Q: What is the starting design, and how does it sit on its target?

A: It is a nanobody, numbered sequentially, against a bacterial protein with a cyclophilin-like fold. All structures and binding outcomes here are computed, not measured.

Target: MPDTVRLSIDYQTFEIALYDNATTRAMCAALPQTIAMTRWGGEYYGSFSTRIAVDSDRRSDFQPGEVALWPAGNAFCIFFGPTPVSTGETPRMASPGVAIGKIAGDIEALHEMDDDIVATLSK

Starting nanobody: DVQLQASGGGSVQAGGSLRLSCVASQNLDDAYDVGWYRQVPGSQRERVALILLGYASYAGSVEGRFTISRDNAKNSIYLQMNNLKPEDSAVYYCRAKFVNIYWGQGTQVTVSS

This is the structural model for those sequences.
Amino acid sequence: MPDTVRLSIDYQTFEIALYDNATTRAMCAALPQTIAMTRWGGEYYGSFSTRIAVDSDRRSDFQPGEVALWPAGNAFCIFFGPTPVSTGETPRMASPGVAIGKIAGDIEALHEMDDDIVATLSK
Amino acid sequence: DVQLQASGGGSVQAGGSLRLSCVASQNLDDAYDVGWYRQVPGSQRERVALILLGYASYAGSVEGRFTISRDNAKNSIYLQMNNLKPEDSAVYYCRAKFVNIYWGQGTQVTVSS
């Protein structure tokens, strides 16, 4: 399993530093993935094309720049700000999910992107 | 294969109201998000409203004036549009996201001043 994966959106490229769990290993085995994503406040979400195994370690609160699996939608999630279910300034997932990793570096470009985007995850 | 049938468009004067409807050919319980988009000729289709797991969100230009809802018993998605402005004139499309994304055929809304 690689330490990082590439996330590409339009002309932007991001590096994601991966956590090590059953979900990240399953996701890496399914790459590359092209995901149609929808913006939801400070989050983008979109379903993987194949079922991704769900690790037992789940949480609802995330940090800006974190990415995660949302099991209910089999969805890849990118957090960059508060979502409609957040109770404060930090991202909150709609229901508990599995942390996948964190984007290294600047994420401000995510705030300027469209309501619907196409993202590519690759090794 | 899911089919979405949009209706309820028409012509109204500024300040008027319309209610758009979208009927799905299969059970909407399986759709985790539903939404309404609009498009003016020559422009990109833009999102107007979205429901994700019961949480509604709106484009800033329509917030406070439009309400999205769904009625699973009728396999329907609605958009109540109040205090309509000429800038709201567009073809409106419903969308539902299951495993795949499905679009309705669109319904024309024309708001005259």

The binder's Tyr32, Leu52, Leu53 and Tyr55 cover an aromatic patch formed by target Trp40, Tyr45 and Trp70. Binder Arg47 and Arg95 form salt bridges with target Asp115 and Asp116, respectively, and binder Tyr37 hydrogen-bonds to Asp116.

Q: In the binder's CDR1, Asp33 hydrogen-bonds to target Tyr45. What does D33E do?

A: Predicted affinity falls sharply, and no reliable pose emerges. Glutamate keeps the charge, so its extra length probably misplaces the carboxylate. The starting design remains the incumbent, the best so far.

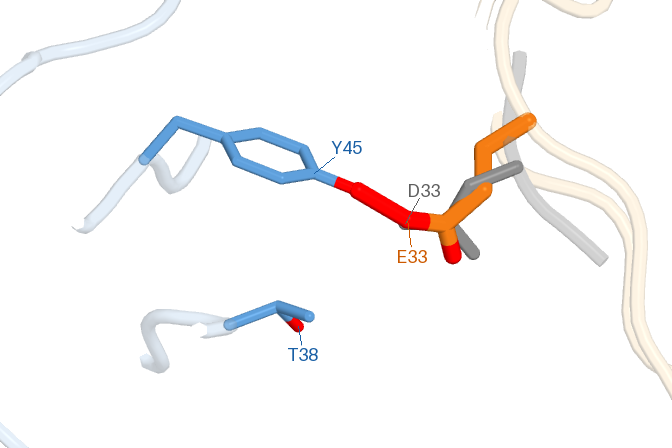
D33E beside target Thr38 and Tyr45, with the old side chain gray, the new one orange and the target blue. Throughout, dashed lines are the polar contacts of just the one model drawn; the discussion ignores those that don't recur across predictions.

Q: What about L52I+L53Y+S57A in CDR2? Leu52 packs against target Trp40 and Tyr45, Leu53 meets Trp70, and Ser57 has no stable contact.

A: The calculation disfavors this variant and cannot place it confidently. Altered branching or added bulk may fit the aromatic patch poorly, but no single replacement can be blamed.

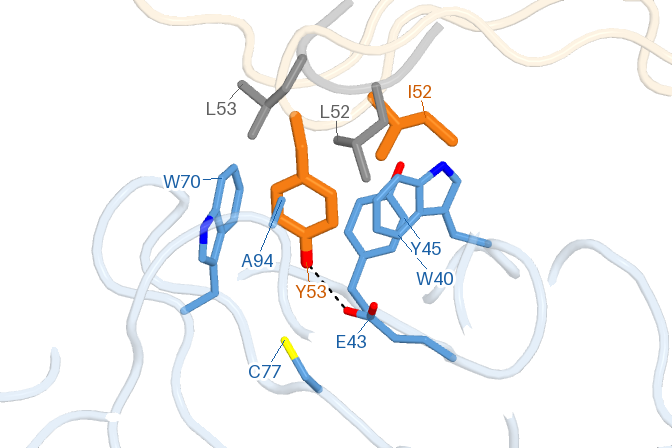
L52I and L53Y near target Trp40, Tyr45 and Trp70.

Q: How does L53R+Y55N+R95K fare? Leu53 touches target Trp70, Tyr55 lies against Trp40 and Val85, and Arg95 in CDR3 engages Thr38 and Asp116.

A: Predicted affinity is about level, so the incumbent stays. Arg53 reaches target Trp40, Trp70 and Ala94, Asn55 only grazes Trp40, and Lys95 keeps both polar links. Gains and losses may cancel.

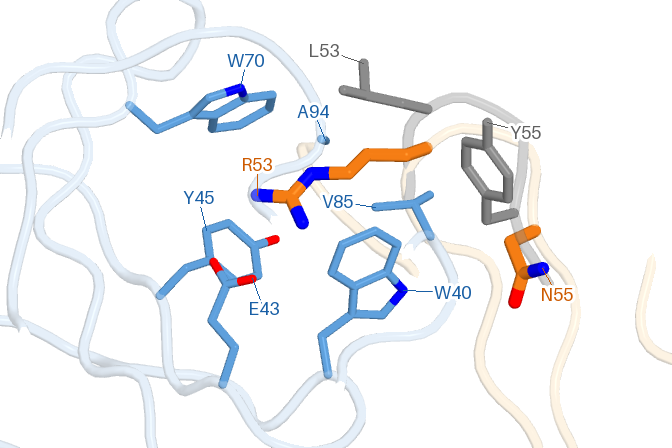
L53R and Y55N among target Trp40, Trp70, Val85 and Ala94.

Q: And L52F alone, where leucine rests on target Trp40 and Tyr45?

A: It is strongly favored by the calculation and becomes the incumbent. Phe52 keeps both contacts and adds target Trp70. A flat ring probably fills the space among these three aromatics better than leucine does.

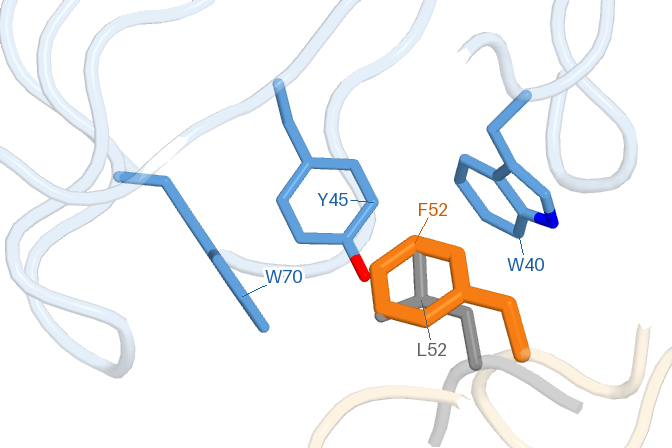
L52F with target Trp40, Tyr45 and Trp70.

Q: Phe52 now touches all three target rings. What follows from F52W?

A: A large fall in predicted affinity, with no dependable pose. The bigger indole may not suit the space available, and Phe52 stays.

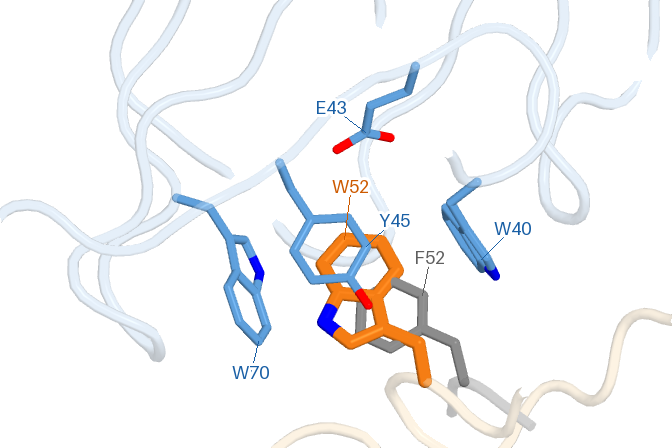
F52W with target Trp40, Glu43, Tyr45 and Trp70.

Q: Consider Y32F+F52W+L53F. In the incumbent, Tyr32 meets target Tyr45 and Gly73, Phe52 the three rings, and Leu53 both Trp40 and Trp70.

A: This variant is heavily disfavored by the calculation, and its placement is uncertain. F52W alone behaves similarly and could account for that, so little is learned about the other replacements.

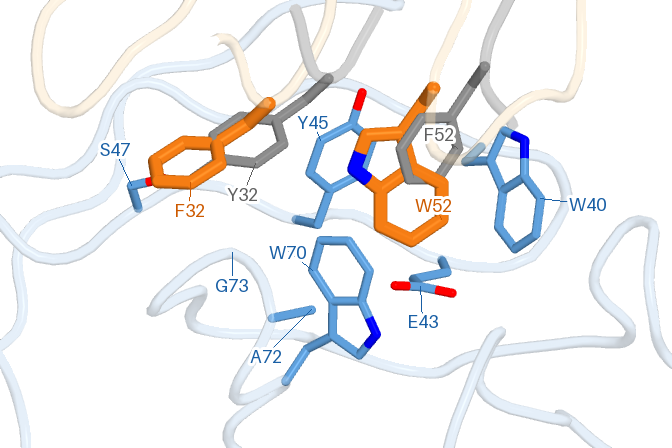
Y32F and F52W near target Trp40, Tyr45, Trp70 and Gly73.

Q: Tyr55 lies against target Trp40, Pro84 and Val85. What happens with Y55F?

A: Predicted affinity hardly moves, and the incumbent is kept. Phe55 makes the same contacts, suggesting that the hydroxyl contributes little.

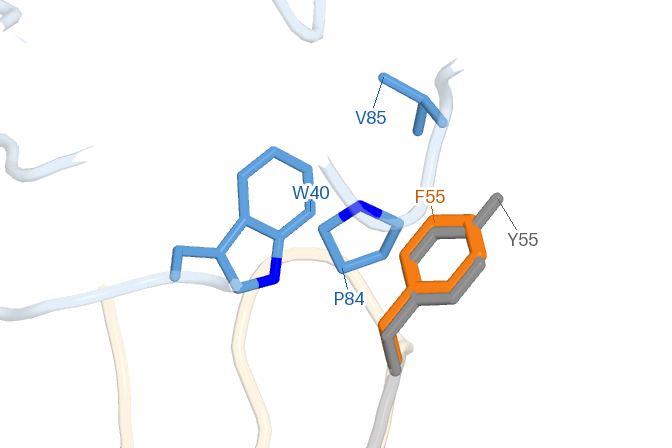
Y55F beside target Trp40, Pro84 and Val85.

Q: In CDR3, Lys97 hydrogen-bonds to target Thr38 and the backbones of Ala36 and Tyr45. What does K97R bring?

A: Predicted affinity rises, making this the incumbent. Arg97 bonds to Thr38 and the Ala36 backbone. Meanwhile, binder Tyr32 gains a hydrogen bond to target Ser47, and binder Asp33 packs against Tyr45. The benefit may lie in how these neighbors settle, since arginine itself gains no partner.

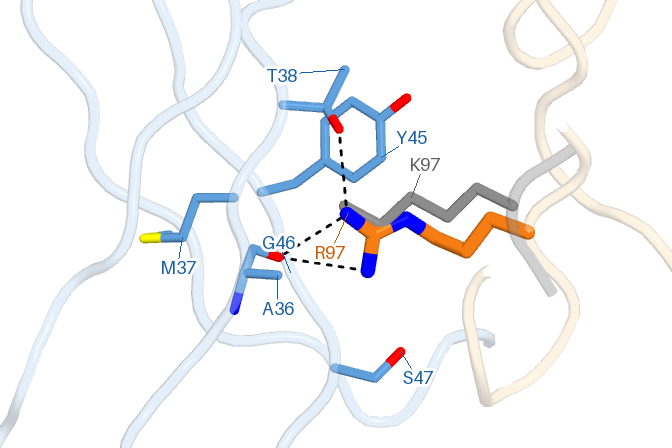
K97R near target Ala36, Thr38 and Tyr45.

Q: What about Y32G+L50G+I101L? Tyr32 contacts target Tyr45, Ser47, Trp70 and Gly73, Leu50 rests on Thr38, and Ile101 brushes Ala36.

A: The calculation strongly disfavors it and finds no trustworthy pose. Two glycines remove packing surface and may loosen the backbone, though the three effects cannot be separated.

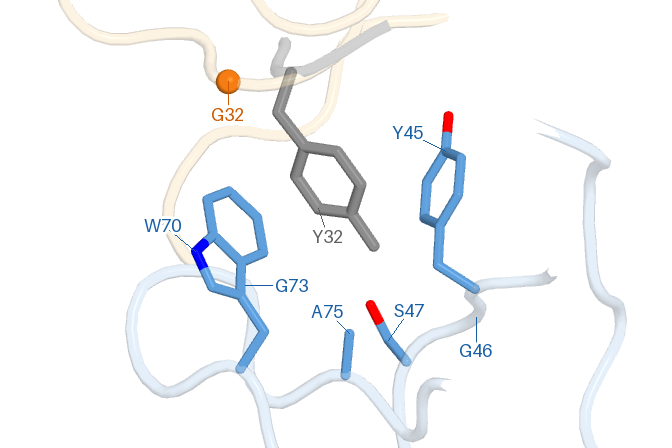
Y32G near target Tyr45, Ser47, Trp70 and Gly73.

Q: Ala31 in CDR1 has no lasting contact with the target. Does A31V matter?

A: The prediction is essentially unchanged. Valine makes no steady contact either, and it is not carried forward.

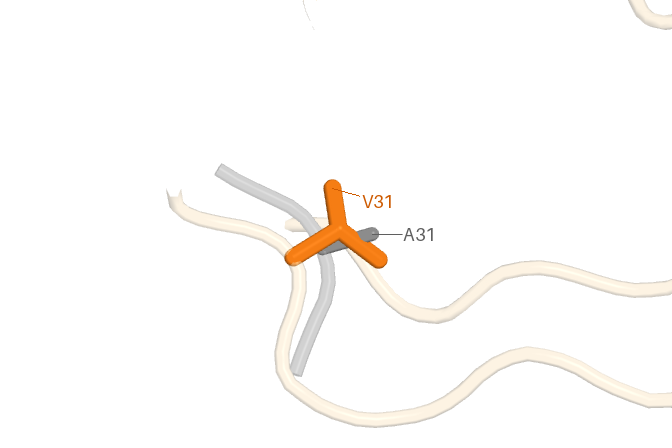
A31V, with no target residue near enough to be drawn.

Q: Asp33 both hydrogen-bonds to and packs against target Tyr45. How does D33S compare?

A: Predicted affinity falls steeply. Ser33 keeps the hydrogen bond but loses the packing, and binder Leu50 loses contact with target Thr38. Taken with D33E, this suggests that the position needs both aspartate's charge and its length.

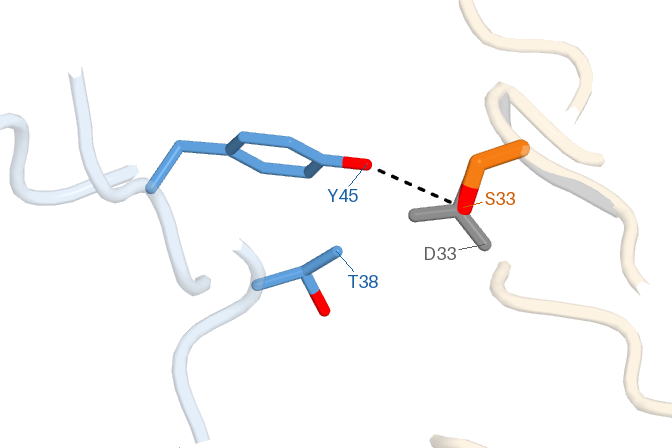
D33S beside target Thr38 and Tyr45.

Q: Tyr32 packs against target Tyr45, Trp70 and Gly73 and hydrogen-bonds to Ser47. What does Y32F do by itself?

A: It is neither favored nor disfavored by the calculation, so tyrosine stays. Phe32 touches target Trp70, Ala72 and Gly73 without the Ser47 bond, which therefore seems dispensable.

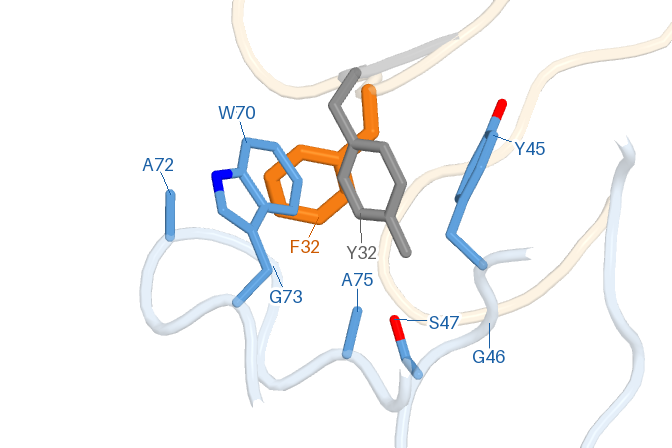
Y32F among target Ser47, Trp70, Ala72 and Gly73.

Q: Take G54I+A56P+F98G, two replacements in CDR2 and one in CDR3. None of the original residues contacts the target steadily.

A: The variant is favored by the calculation, and all three enter the incumbent. Ile54 and Pro56 make no stable contact, Gly98 just skims target Ser47, and binder Phe52 gains target Ala94. A change in loop shape is plausible, but the contacts explain little and no replacement is isolated.

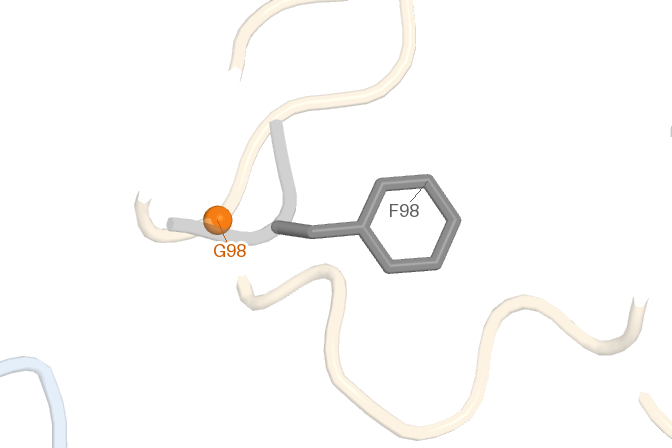
F98G, with no target residue close enough to be shown.

Q: What comes of L53M+R97V+V99Q? Leu53 touches target Trp70, Arg97 bonds to Thr38 and the Ala36 backbone, and Val99 grazes Ser47.

A: Predicted affinity falls. Met53 still meets Trp70, but Val97 and Gln99 have no steady partners. Valine's side chain cannot donate hydrogen bonds, a likely cost, although the other replacements may contribute.

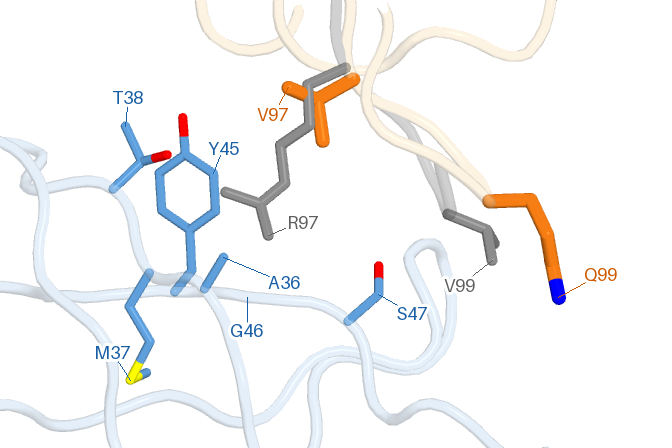
R97V and V99Q near target Ala36, Thr38 and Ser47.

Q: And F52L+R95K+R97K? Phe52 touches the three target rings and Ala94, Arg95 engages Thr38 and Asp116, and Arg97 bonds to Ala36 and Thr38.

A: The calculation disfavors the combination. Leu52 loses Ala94, Lys95 keeps the salt bridge but loses Thr38, and Lys97 retains both bonds. The earlier gain from L52F makes its reversal a reasonable suspect, without clearing the lysines.

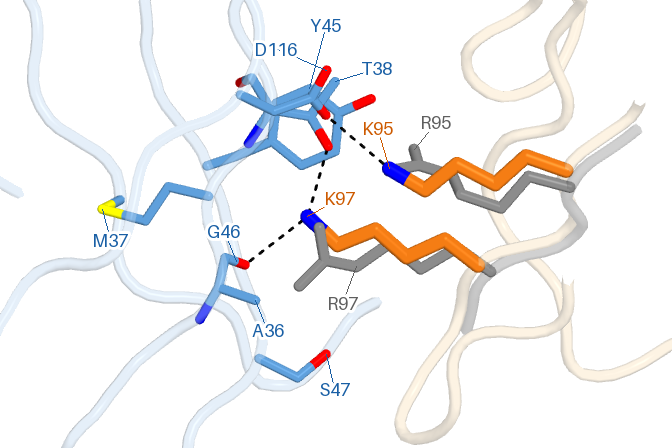
R95K and R97K near target Ala36, Thr38 and Asp116.

Q: With the incumbent's altered loops, Phe52 contacts target Trp40, Tyr45, Trp70 and Ala94. How does F52W fare in this setting?

A: It brings a large fall in predicted affinity. Trp52 touches the same four residues, so the contacts alone do not explain it. The indole may reach them only with crowding or strain.

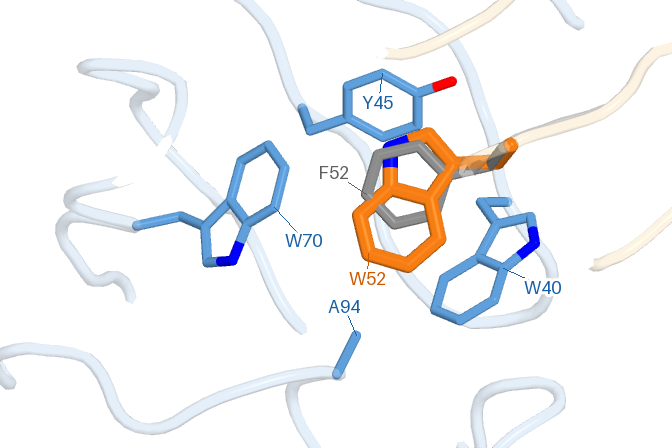
F52W among target Trp40, Tyr45, Trp70 and Ala94.

Q: Arg97 bonds to target Thr38 and the Ala36 backbone. What does R97K do alone?

A: Predicted affinity holds about steady, and the incumbent stands. Lys97 keeps both bonds and packs against Ala36, while binder Asp33 gains a bond to target Thr38. Arginine's earlier advantage apparently depends on the surrounding loops.

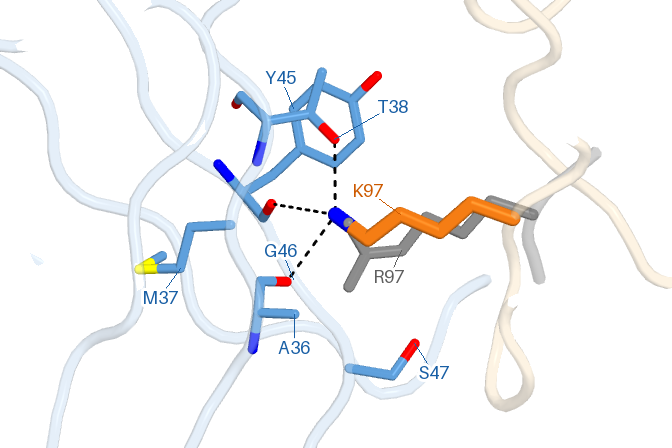
R97K near target Ala36, Thr38 and Tyr45.

Q: Which design is best overall?

A: The one carrying L52F+G54I+A56P+K97R+F98G. It has a confidently modelled interface, and its predicted affinity is far above that of the start.

Final nanobody: DVQLQASGGGSVQAGGSLRLSCVASQNLDDAYDVGWYRQVPGSQRERVALIFLIYPSYAGSVEGRFTISRDNAKNSIYLQMNNLKPEDSAVYYCRARGVNIYWGQGTQVTVSS

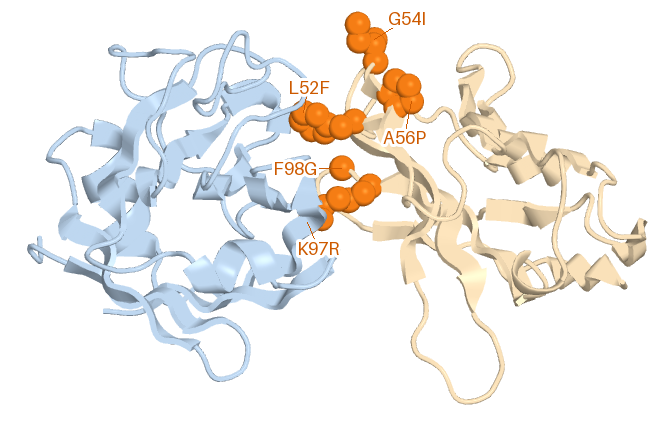
The final complex, with the target pale blue, the binder pale orange and side chains that differ from the start as orange spheres.

Q: What does this target want from a binder?

A: The predictions favor phenylalanine at binder position 52, set among target Trp40, Tyr45 and Trp70, and aspartate at 33, bonded to Tyr45. Tyrosine and phenylalanine serve about equally at binder positions 32 and 55, while leucines at 50 and 53 add packing.

On the polar side, they favor a long, positively charged hydrogen-bond donor at binder position 97, facing target Ala36 and Thr38. Binder Tyr37, Arg47 and Arg95 meet target Asp115 and Asp116 in the best design, though none is tested alone. Ile54, Pro56 and Gly98 are supported only as a set.

The clearest replacements to avoid are tryptophan at 52 and glutamate or serine at 33. Variants that strip the side chains from 32 and 50, or the donor from 97, are also disfavored, though only in combination with other changes.